# Shaping an antibody Fv against pseudoazurin

The target is pseudoazurin from Alphaproteobacteria: MSHPITRRTALVTVAASALLAALPRQTLAATTHEIQMLNQHPDDRKLKMVFYPRIVVAEPGDTISFVATDKGHNSQSVDGMAPEGAEGWKGKINAAVEVTLDKPGFYGFQCAPHAAMGMVGLVIVKGEGMMDNLDAAKAVKQRGKAEGAWNDIWAEFEGMDLGA

The starting binder is an antibody Fv: VH: QVQLQESGPGLVKPSQTLSLTCSFSGFSLEDDAKSLGWIRQPSGKGLEWLAHIDWDDDKYYNPSLKSRLTISKDTSKNQVSLKITSVTAADTAVYFCARGIYNSGPDDDWGQGTLVTVSS VL: DIQMTQSTSSLSASVGDRVTITCRASQDIDDHVSWYQQKPGKAVKLLIYYTDVLESGVPSRFSGSGSGTDYTLTISSLQQEDFATYFCLQDYSSPLTFGQGTKLEIK

The predicted pose of the binder on its target:
């Protein structure tokens, strides 16, 4: 969504110098991205213990809303898969989680009881410096079926044409 | 309503093959991503995991039983079976069928167990 | 293989008592512990999964705690129907292994 600043908006803020400094950078509302925690993928019954969708592309300031649709799951950060200085999260089993992500980069998440079964996912927050943590994120050691799931996630990301 | 029922021979002679069947209802292995398998308990002793089969048809066996085990499923009959070859008196136990214990999750269910005695 | 040790094989208690049963893993199992109740002639019943999550339909007097290698099942006020044998299970790594069991008896 484009939100050009008009000359009238600029003239109003210029007329009040302190107000110009306080003018919001964007006029668009931040987006909330829903991720369901499921026992079975809704479009492929052979995929069990999944986040849906498992990859989300977001803008800085967007919210990720993890929904406890099926019981027995949580959402938590994967250690080592976050931009430097970003706060992690660790939801309780059966609890919804909302997180607002401001720093560009790669944010890995997992269901702690089911990570070794491949229940993992990725948020990509676009923006300047987003590639800075990619190599570190890809280097994190994984257990069981998580290794293959992350290989698939990284391959899907590499097929995206996102510009940095 | 989930139900699990073990069926076995009761008495087996040493060196024979022990065959067990778990008949189940109220779920399918592909729904809810459940695994189903076998645990045994010798008299007065603890529980021992034997094998399980998951929704992807991957099979897992207790290595201490040295490949004497074969687990299989028949989805058309809602059954999971276990064979134990070359039985000895040490295989005398109550055998339980269980679903879900293999994933640190809810909705774990066990059958009531079936006694198998290995005796000549 | 990961060994699960329940150091107490038998425990005597009275109705109304607070009871604690412990389980120690031979290595860090990252909270992958479940607790089970076994009574003669009855199906084994799940009480707690993933260290501290109460299974649906299990009374709230049951709770779990722990981390790393040390895990605990607690019954806050023992009831007549709680006299049974209790097992822990780890599913962090194959083979799945149970503790030896703790039999809870009426004093």
């Amino acid at each position: 969504m484009s939100h050009p600043i008009t000359r009238r908006t600029a003239l109003v803020t210029v007329a009040a110098s302190a107000l110009l400094a306080a003018l919001p950078r964007q006029t668009l509302a931040a987006t909330t991205h829903e991720i369901q925690m499921l026992n079975q993928h809704p479009d492929d019954r052979k995929l069990k213990m999944v986040f849906y969708p498992r990859i989300v592309v977001a803008e800085p300031g967007d919210t990720i809303s993890f929904v406890a649709t099926d019981k027995g799951h949580n959402s938590q950060s994967v250690d080592g898969m976050a931009p430097e200085g970003a706060e992690g999260w660790k939801g309780k089993i059966n609890a919804a989680v909302e997180v607002t992500l401001d720093k560009p980069g790669f944010y890995g998440f997992q269901c702690a009881p089911h990570a070794a079964m491949g229940m993992v996912g990725l948020v990509i927050v676009k923006g300047e410096g987003m590639m800075d943590n990619l190599d570190a994120a890809k280097a994190v050691k994984q257990r069981g079926k998580a290794e293959g799931a992350w290989n698939d996630i990284w391959a899907e990301f590499e097929g995206m044409d996102l510009g940095a | 309503q989930v139900q699990l029922q073990e069926s076995g021979p009761g008495l087996v002679k040493p060196s024979q093959t022990l065959s067990l069947t778990c008949s189940f209802s109220g779920f399918s292995l592909e729904d809810d991503a459940k695994s189903l398998g076998w645990i045994r308990q010798p008299s007065g002793k603890g529980l021992e995991w034997l094998a399980h089969i998951d929704w992807d048809d991957d099979k897992y066996y207790n290595p201490s039983l040295k490949s004497r085990l074969t687990i299989s499923k028949d989805t058309s009959k809602n059954q999971v079976s276990l064979k134990i070859t070359s039985v000895t008196a040490a295989d005398t136990a109550v055998y339980f069928c269980a679903r879900g214990i293999y994933n640190s999750g809810p909705d774990d269910d066990w059958g009531q167990g079936t006694l198998v005695t290995v005796s000549s | 293989d990961i060994q699960m040790t329940q150091s107490t094989s038998s425990l005597s208690a009275s109705v109304g008592d607070r009871v604690t049963i412990t389980c120690r893993a031979s290595q860090d199992i990252d909270d992958h512990v479940s607790w089970y109740q076994q009574k003669p002639g009855k199906a084994v019943k799940l009480l707690i999964y993933y260290t501290d999550v109460l299974e649906s339909g299990v009374p709230s007097r049951f709770s779990g705690s722990g981390s790393g290698t040390d895990y605990t099942l607690t019954i806050s006020s023992l009831q007549q129907e709680d006299f049974a044998t209790y097992f822990c299970l780890q599913d962090y790594s194959s083979p799945l292994t149970f503790g030896q069991g703790t039999k809870l008896e009426i004093k």

The site lies mostly on target loops, with Met117 and Lys145 in helices. It combines basic residues (Arg45, Lys48, Lys71, Arg143, Lys145) with nonpolar ones (Met49, Ile93, Ala112, Pro113, Met117). Residues are numbered sequentially along each chain, not by an antibody convention.

Nothing here is measured in a lab: the structures and outcomes are all computed. Each trial makes one or more swaps in the running best and is compared with it.

## Around target Lys145, Asn94 and Lys48

What happens to predicted binding with heavy-chain D56S + light-chain Y49R? It goes down, and the starting design stays. Heavy-chain Asp56, in CDR-H2, forms a salt bridge with target Lys145, while light-chain Tyr49, in the framework, hydrogen-bonds to target Asn94. The variant has no reliable pose, so its contacts are unknown. Removing an acid and adding a base may both suit this basic site poorly.

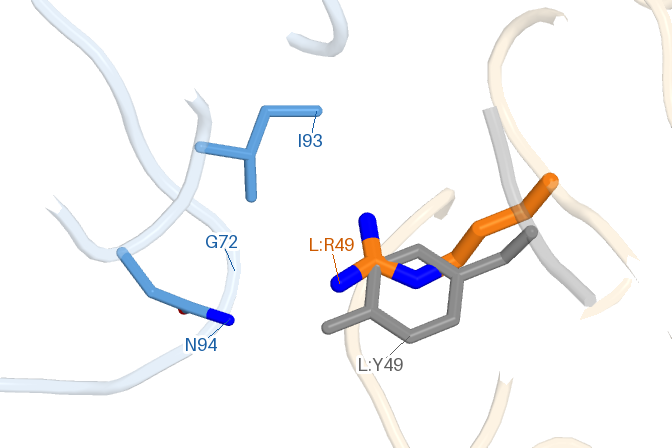
Light-chain Y49R near target Gly72, Ile93 and Asn94, with the old side chain gray, the new one orange and target residues blue. Each close-up shows one of several predicted models, with close polar atoms joined by dashes; the discussion ignores those that don't recur across predictions.

What impact does heavy-chain A33S + L36F have on computed binding strength? It increases greatly, and both swaps enter the running best. In CDR-H1, Ala33 rests against target Lys48, and Ser33 reaches target Asn39 as well, perhaps because a small polar group suits those neighbors. Position 36 has no lasting target contact as Leu or Phe, though it could affect how the loop is supported. Neither swap can claim the gain alone.

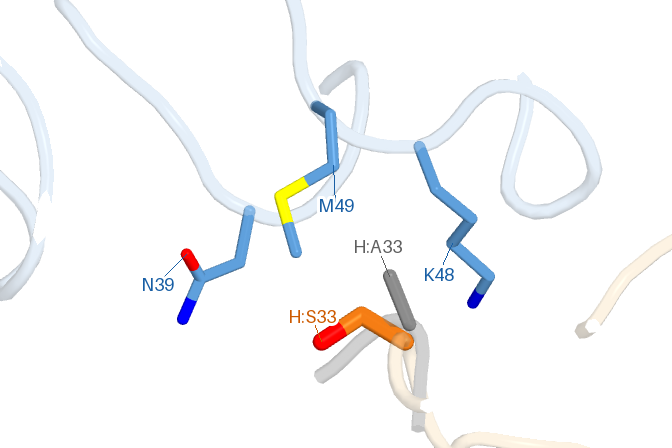
Heavy-chain A33S beside target Asn39, Lys48 and Met49.

Imagine changing only light-chain P95S: how would the expected affinity compare? It is higher, so Ser95 is carried forward. This CDR-L3 position makes no steady contact with the target before or after. Elsewhere, heavy-chain Trp55 gains packing on target Met49, and light-chain His32 on target Pro113. Releasing proline's backbone constraint may let the surrounding loops settle closer.

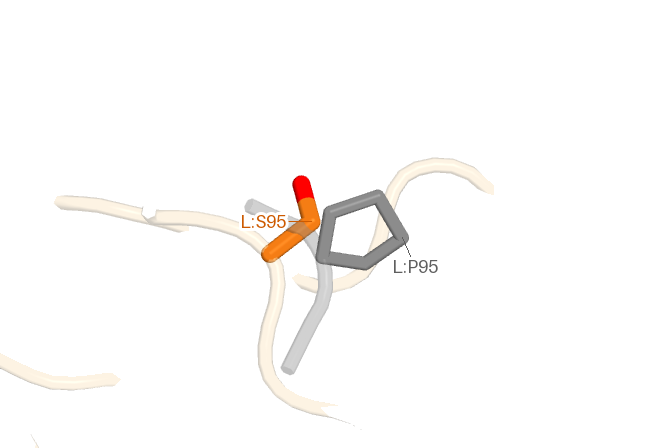
Light-chain P95S, with no target residue close enough to draw.

Is the heavy-chain D54N + light-chain Y49P variant predicted to bind less well? Yes, far less well, and it is dropped. In the running best, CDR-H2 Asp54 also pairs with target Lys145. Asn keeps the shape but lacks the charge, and the contact disappears. Pro49 likewise loses the tyrosine's hydrogen bond to target Asn94 and could distort the framework. Either loss may contribute.

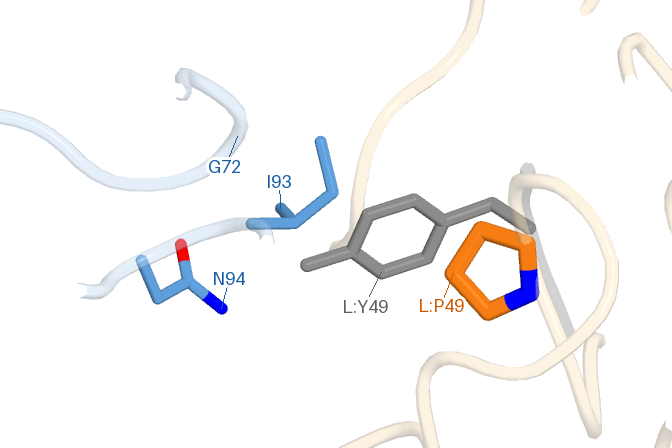
Light-chain Y49P near target Gly72, Ile93 and Asn94.

Is the binder modelled to bind better with heavy-chain S33D + light-chain H32F? No, about the same, so the running best stands. Asp33 lies against target Asn39 and Lys48 just as Ser does, with no new salt bridge. In light-chain CDR-L1, Phe32 stays on target Pro113 but cannot make the histidine's hydrogen bond to the target Ala112 backbone. Heavy-chain Ser104 also leaves Pro113. The swaps may each be tolerated, or they may offset one another.

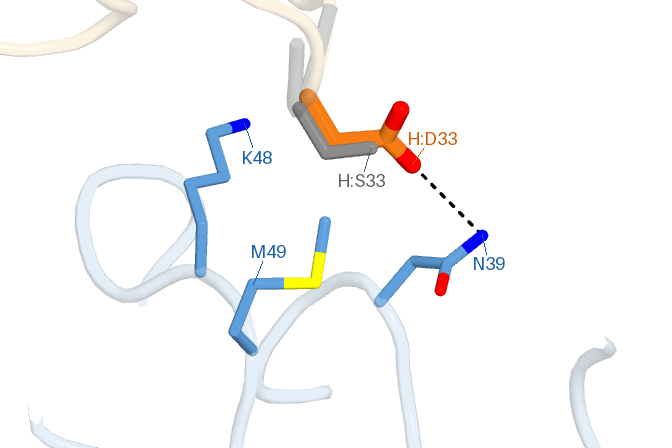
Heavy-chain S33D beside target Asn39, Lys48 and Met49.

What happens to expected binding with heavy-chain S33K + D54S? It falls sharply, and neither swap is kept. Lys33 lies against target Asn39 and Gln40 and no longer touches Lys48, while Ser54 loses the salt bridge to target Lys145. Heavy-chain Asp31 gives up both its salt bridge to target Arg45 and a backbone hydrogen bond to Lys48, and heavy-chain Trp55 leaves target Met49. A long, positive side chain may unsettle CDR-H1 beside these basic residues, though the missing acid could matter as much.

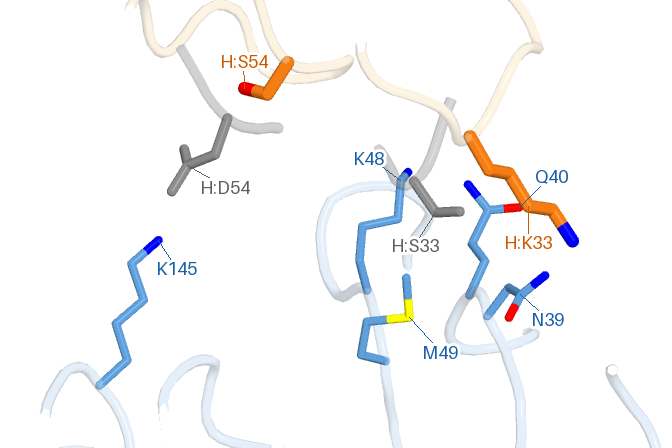
Heavy-chain S33K + D54S with target Asn39, Gln40, Lys48, Met49 and Lys145.

## CDR-H3 and the light-chain tyrosines

How does heavy-chain P106N affect predicted binding strength? It decreases, so Pro stays. This CDR-H3 proline packs against target Lys71 and Gly72, whereas Asn touches only Lys71. The compact, rigid ring probably fits this spot and steadies the loop better than a flexible polar side chain.

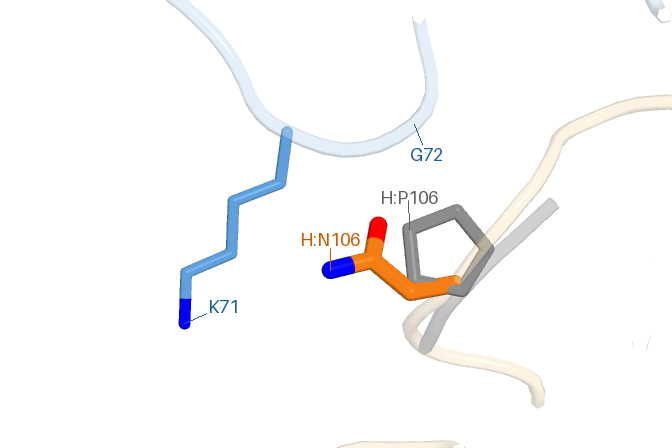
Heavy-chain P106N beside target Lys71 and Gly72.

Suppose the only swap is heavy-chain P106Y: how would the computed affinity compare? It is lower, and the running best is unchanged. Tyr keeps both of proline's contacts and adds a hydrogen bond to target Asn39. Light-chain Ser56 gains one to target Lys71, although heavy-chain Ser104 leaves target Pro113. Extra contacts therefore do not guarantee a better design. With Asn and Tyr both falling short, proline's hold on the loop shape is a plausible explanation.

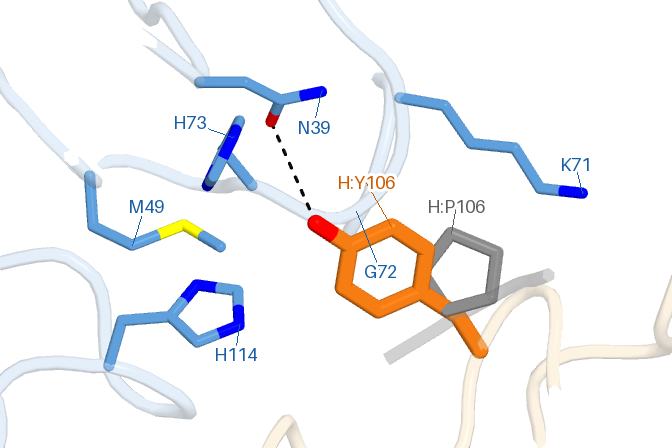
Heavy-chain P106Y among target Asn39, Met49, Lys71, Gly72, His73 and His114.

Is heavy-chain Y102W + light-chain Y50R expected to weaken binding? Yes, severely, and both swaps are discarded. Heavy-chain Tyr102, in CDR-H3, rests on target Met117. Light-chain Tyr50, in CDR-L2, covers target Ile93, Ala112 and Pro113. No dependable pose emerges for the variant. Trp may fit poorly, or Arg may be a poor substitute for a ring on a nonpolar patch.

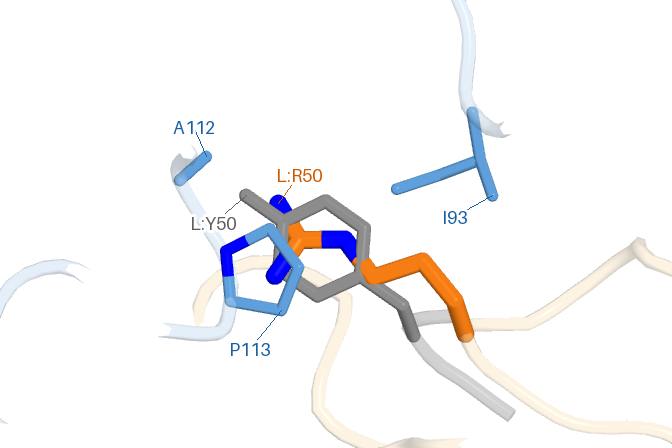
Light-chain Y50R near target Ile93, Ala112 and Pro113.

Does light-chain Y50I + Y92F improve predicted binding? No, it is much worse, so both tyrosines remain. Ile50 touches target Ile93 but misses Ala112 and Pro113. In CDR-L3, Phe92 preserves the tyrosine's packing and backbone hydrogen bond with target Arg143. The visible loss is at position 50, suggesting that nonpolar character without a ring's breadth is not enough, though the missing hydroxyl at 92 could also count.

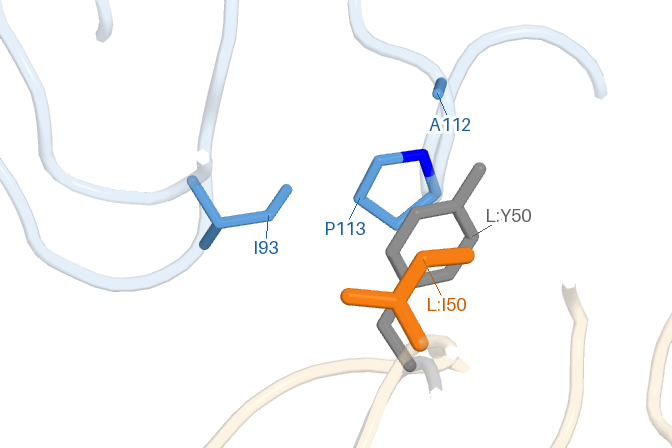
Light-chain Y50I beside target Ile93, Ala112 and Pro113.

What happens to modelled binding with heavy-chain D58N + light-chain Y92L? It drops steeply, and the pair is set aside. Asp58 is another CDR-H2 acid paired with target Lys145, and neutral Asn only grazes that lysine. Leu92 loses the tyrosine's hold on target Arg143, which Phe retains, hinting that a flat ring suits the arginine. Heavy-chain Ser104 also comes off target Pro113. The blame cannot be divided between the swaps.

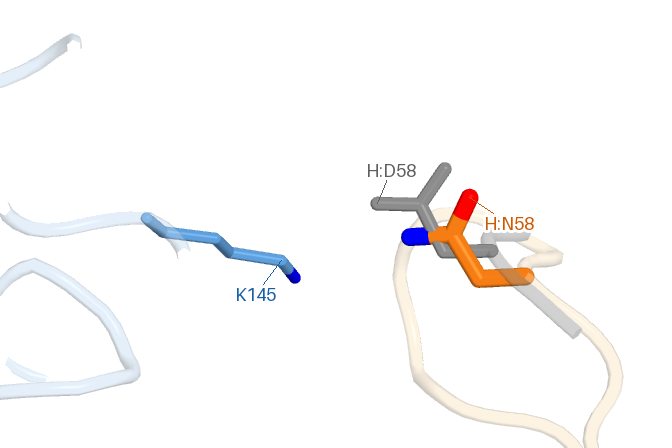
Heavy-chain D58N beside target Lys145.

What does heavy-chain Y102V + S104A do to computed binding strength? It decreases greatly, leaving the running best in place. Val102 lacks the tyrosine's contact with target Met117, and Ala104 lacks the serine's with target Pro113. Between them, heavy-chain Asn103 loses its backbone hydrogen bond to target His114. Trimming both side chains seems to loosen this whole stretch of CDR-H3.

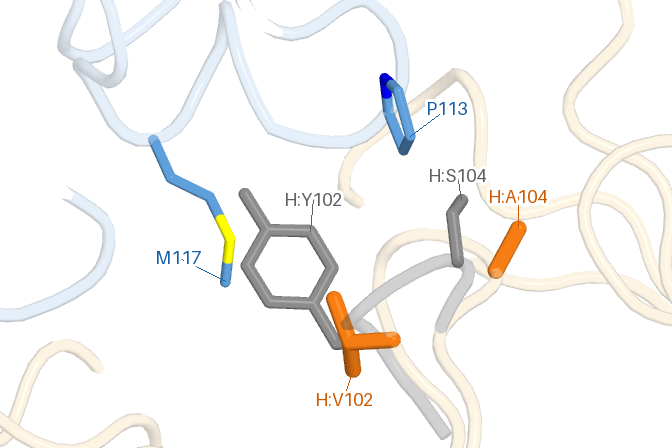
Heavy-chain Y102V + S104A with target Pro113 and Met117.

## The target methionines and the Ile93 patch

Picture a version carrying heavy-chain W55M + light-chain V53P: how would its predicted affinity compare? It is higher, and this becomes the running best. In CDR-H2, Met55 packs against target Lys48, Met49 and Met117, as Trp does. In CDR-L2, Pro53 takes over the valine's contact with target Ile93. These unchanged contacts do not explain the gain. Flexible Met may nestle more closely, or Pro may steady its loop.

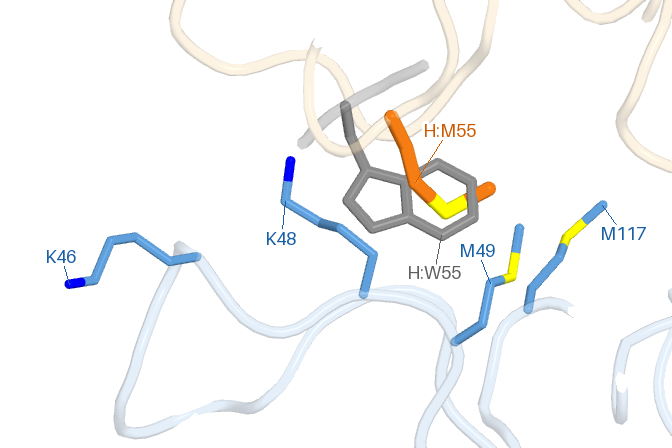
Heavy-chain W55M among target Lys46, Lys48, Met49 and Met117.

Is the heavy-chain S104N + light-chain P53V variant computed to bind less well? Yes, much less well, so neither swap stays. Asn104 keeps the serine's packing on target Pro113 and adds a hydrogen bond to its backbone, but light-chain His32 loses contact with that same proline. Val53, like Pro, touches target Ile93. The larger Asn may disturb the fit around Pro113, yet undoing Pro53 could also be costly.

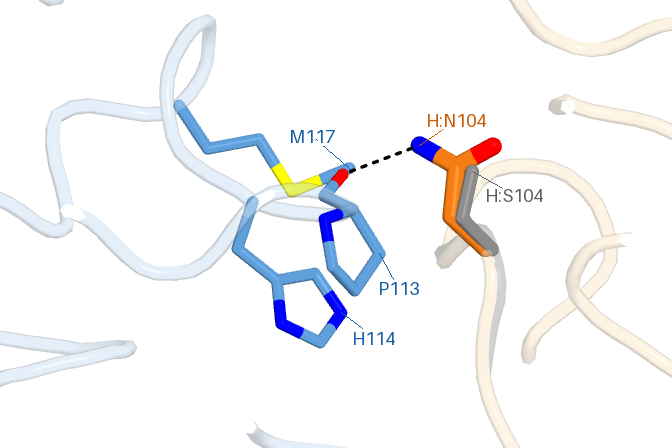
Heavy-chain S104N beside target Pro113, His114 and Met117.

Is binding predicted to improve with light-chain Y49F + Y50T? No, it is far worse, and the running best holds. Without a hydroxyl, Phe49 loses the hydrogen bond to target Asn94 and leans on target Ile93. Thr50 merely brushes target Pro113, leaving most of the tyrosine's patch behind, and light-chain His32 loses Pro113 too. Heavy-chain Asn103 trades its backbone hydrogen bond to target His114 for packing on His114 and Met117. The interface appears to shift when this pair of tyrosines is replaced.

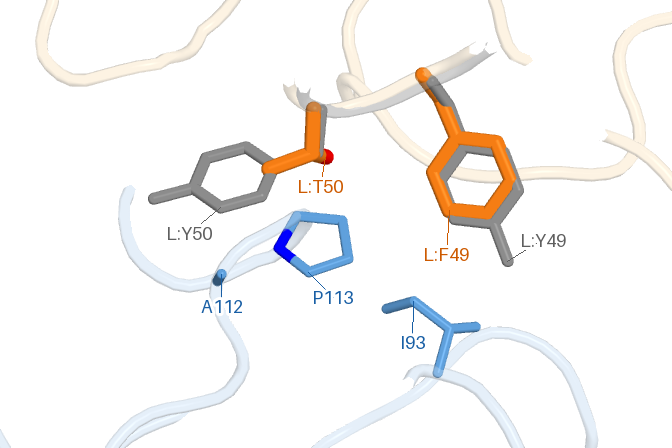
Light-chain Y49F + Y50T near target Ile93, Ala112 and Pro113, with the old binder laid onto the new pose.

## The whole interface

Which design comes out best overall? It carries heavy-chain A33S + L36F + W55M and light-chain V53P + P95S. It is predicted to bind far better than the start, with a confidently modelled interface.

Its sequences are: VH: QVQLQESGPGLVKPSQTLSLTCSFSGFSLEDDSKSFGWIRQPSGKGLEWLAHIDMDDDKYYNPSLKSRLTISKDTSKNQVSLKITSVTAADTAVYFCARGIYNSGPDDDWGQGTLVTVSS VL: DIQMTQSTSSLSASVGDRVTITCRASQDIDDHVSWYQQKPGKAVKLLIYYTDPLESGVPSRFSGSGSGTDYTLTISSLQQEDFATYFCLQDYSSSLTFGQGTKLEIK

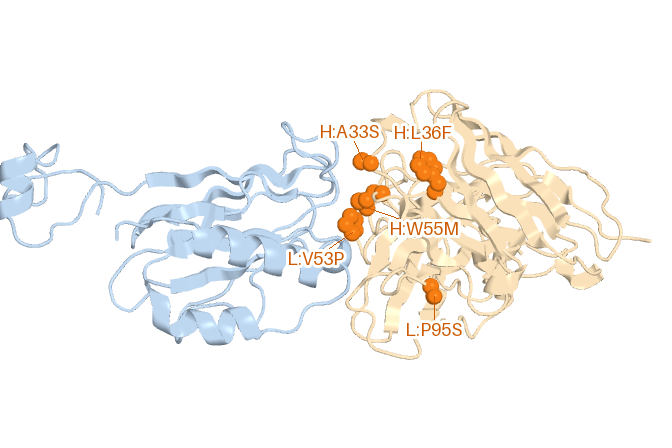
The final complex, with the target pale blue, the binder pale orange and side chains that differ from the start as orange spheres.

What does this target want from a binder? The predictions favor acids facing its basic residues: heavy-chain Asp54, Asp56 and Asp58 around target Lys145, Asp31 at target Arg45, and Asp107 at target Lys71. They also favor light-chain tyrosines, with Tyr50 spanning target Ile93, Ala112 and Pro113, Tyr49 hydrogen-bonding to target Asn94, and Tyr92 lying against target Arg143.

On the heavy chain, the favored design has a small polar residue at 33 beside target Lys48 and a flexible nonpolar one at 55 against the target methionines. Its CDR-H3 keeps Tyr102 on target Met117, Asn103 at target His114, Ser104 on target Pro113, and rigid Pro106 against target Lys71 and Gly72. Light-chain Pro53 rests on target Ile93, while light-chain Ser95 appears to help without touching the target.

The predictions weigh against replacing heavy-chain Pro106, neutralizing the CDR-H2 acids, adding positive charge or shrinking the contacting tyrosines, and an added hydrogen bond does not ensure a gain. Only the effects at heavy-chain 106 and light-chain 95 are isolated by single swaps, so the other preferences are less certain.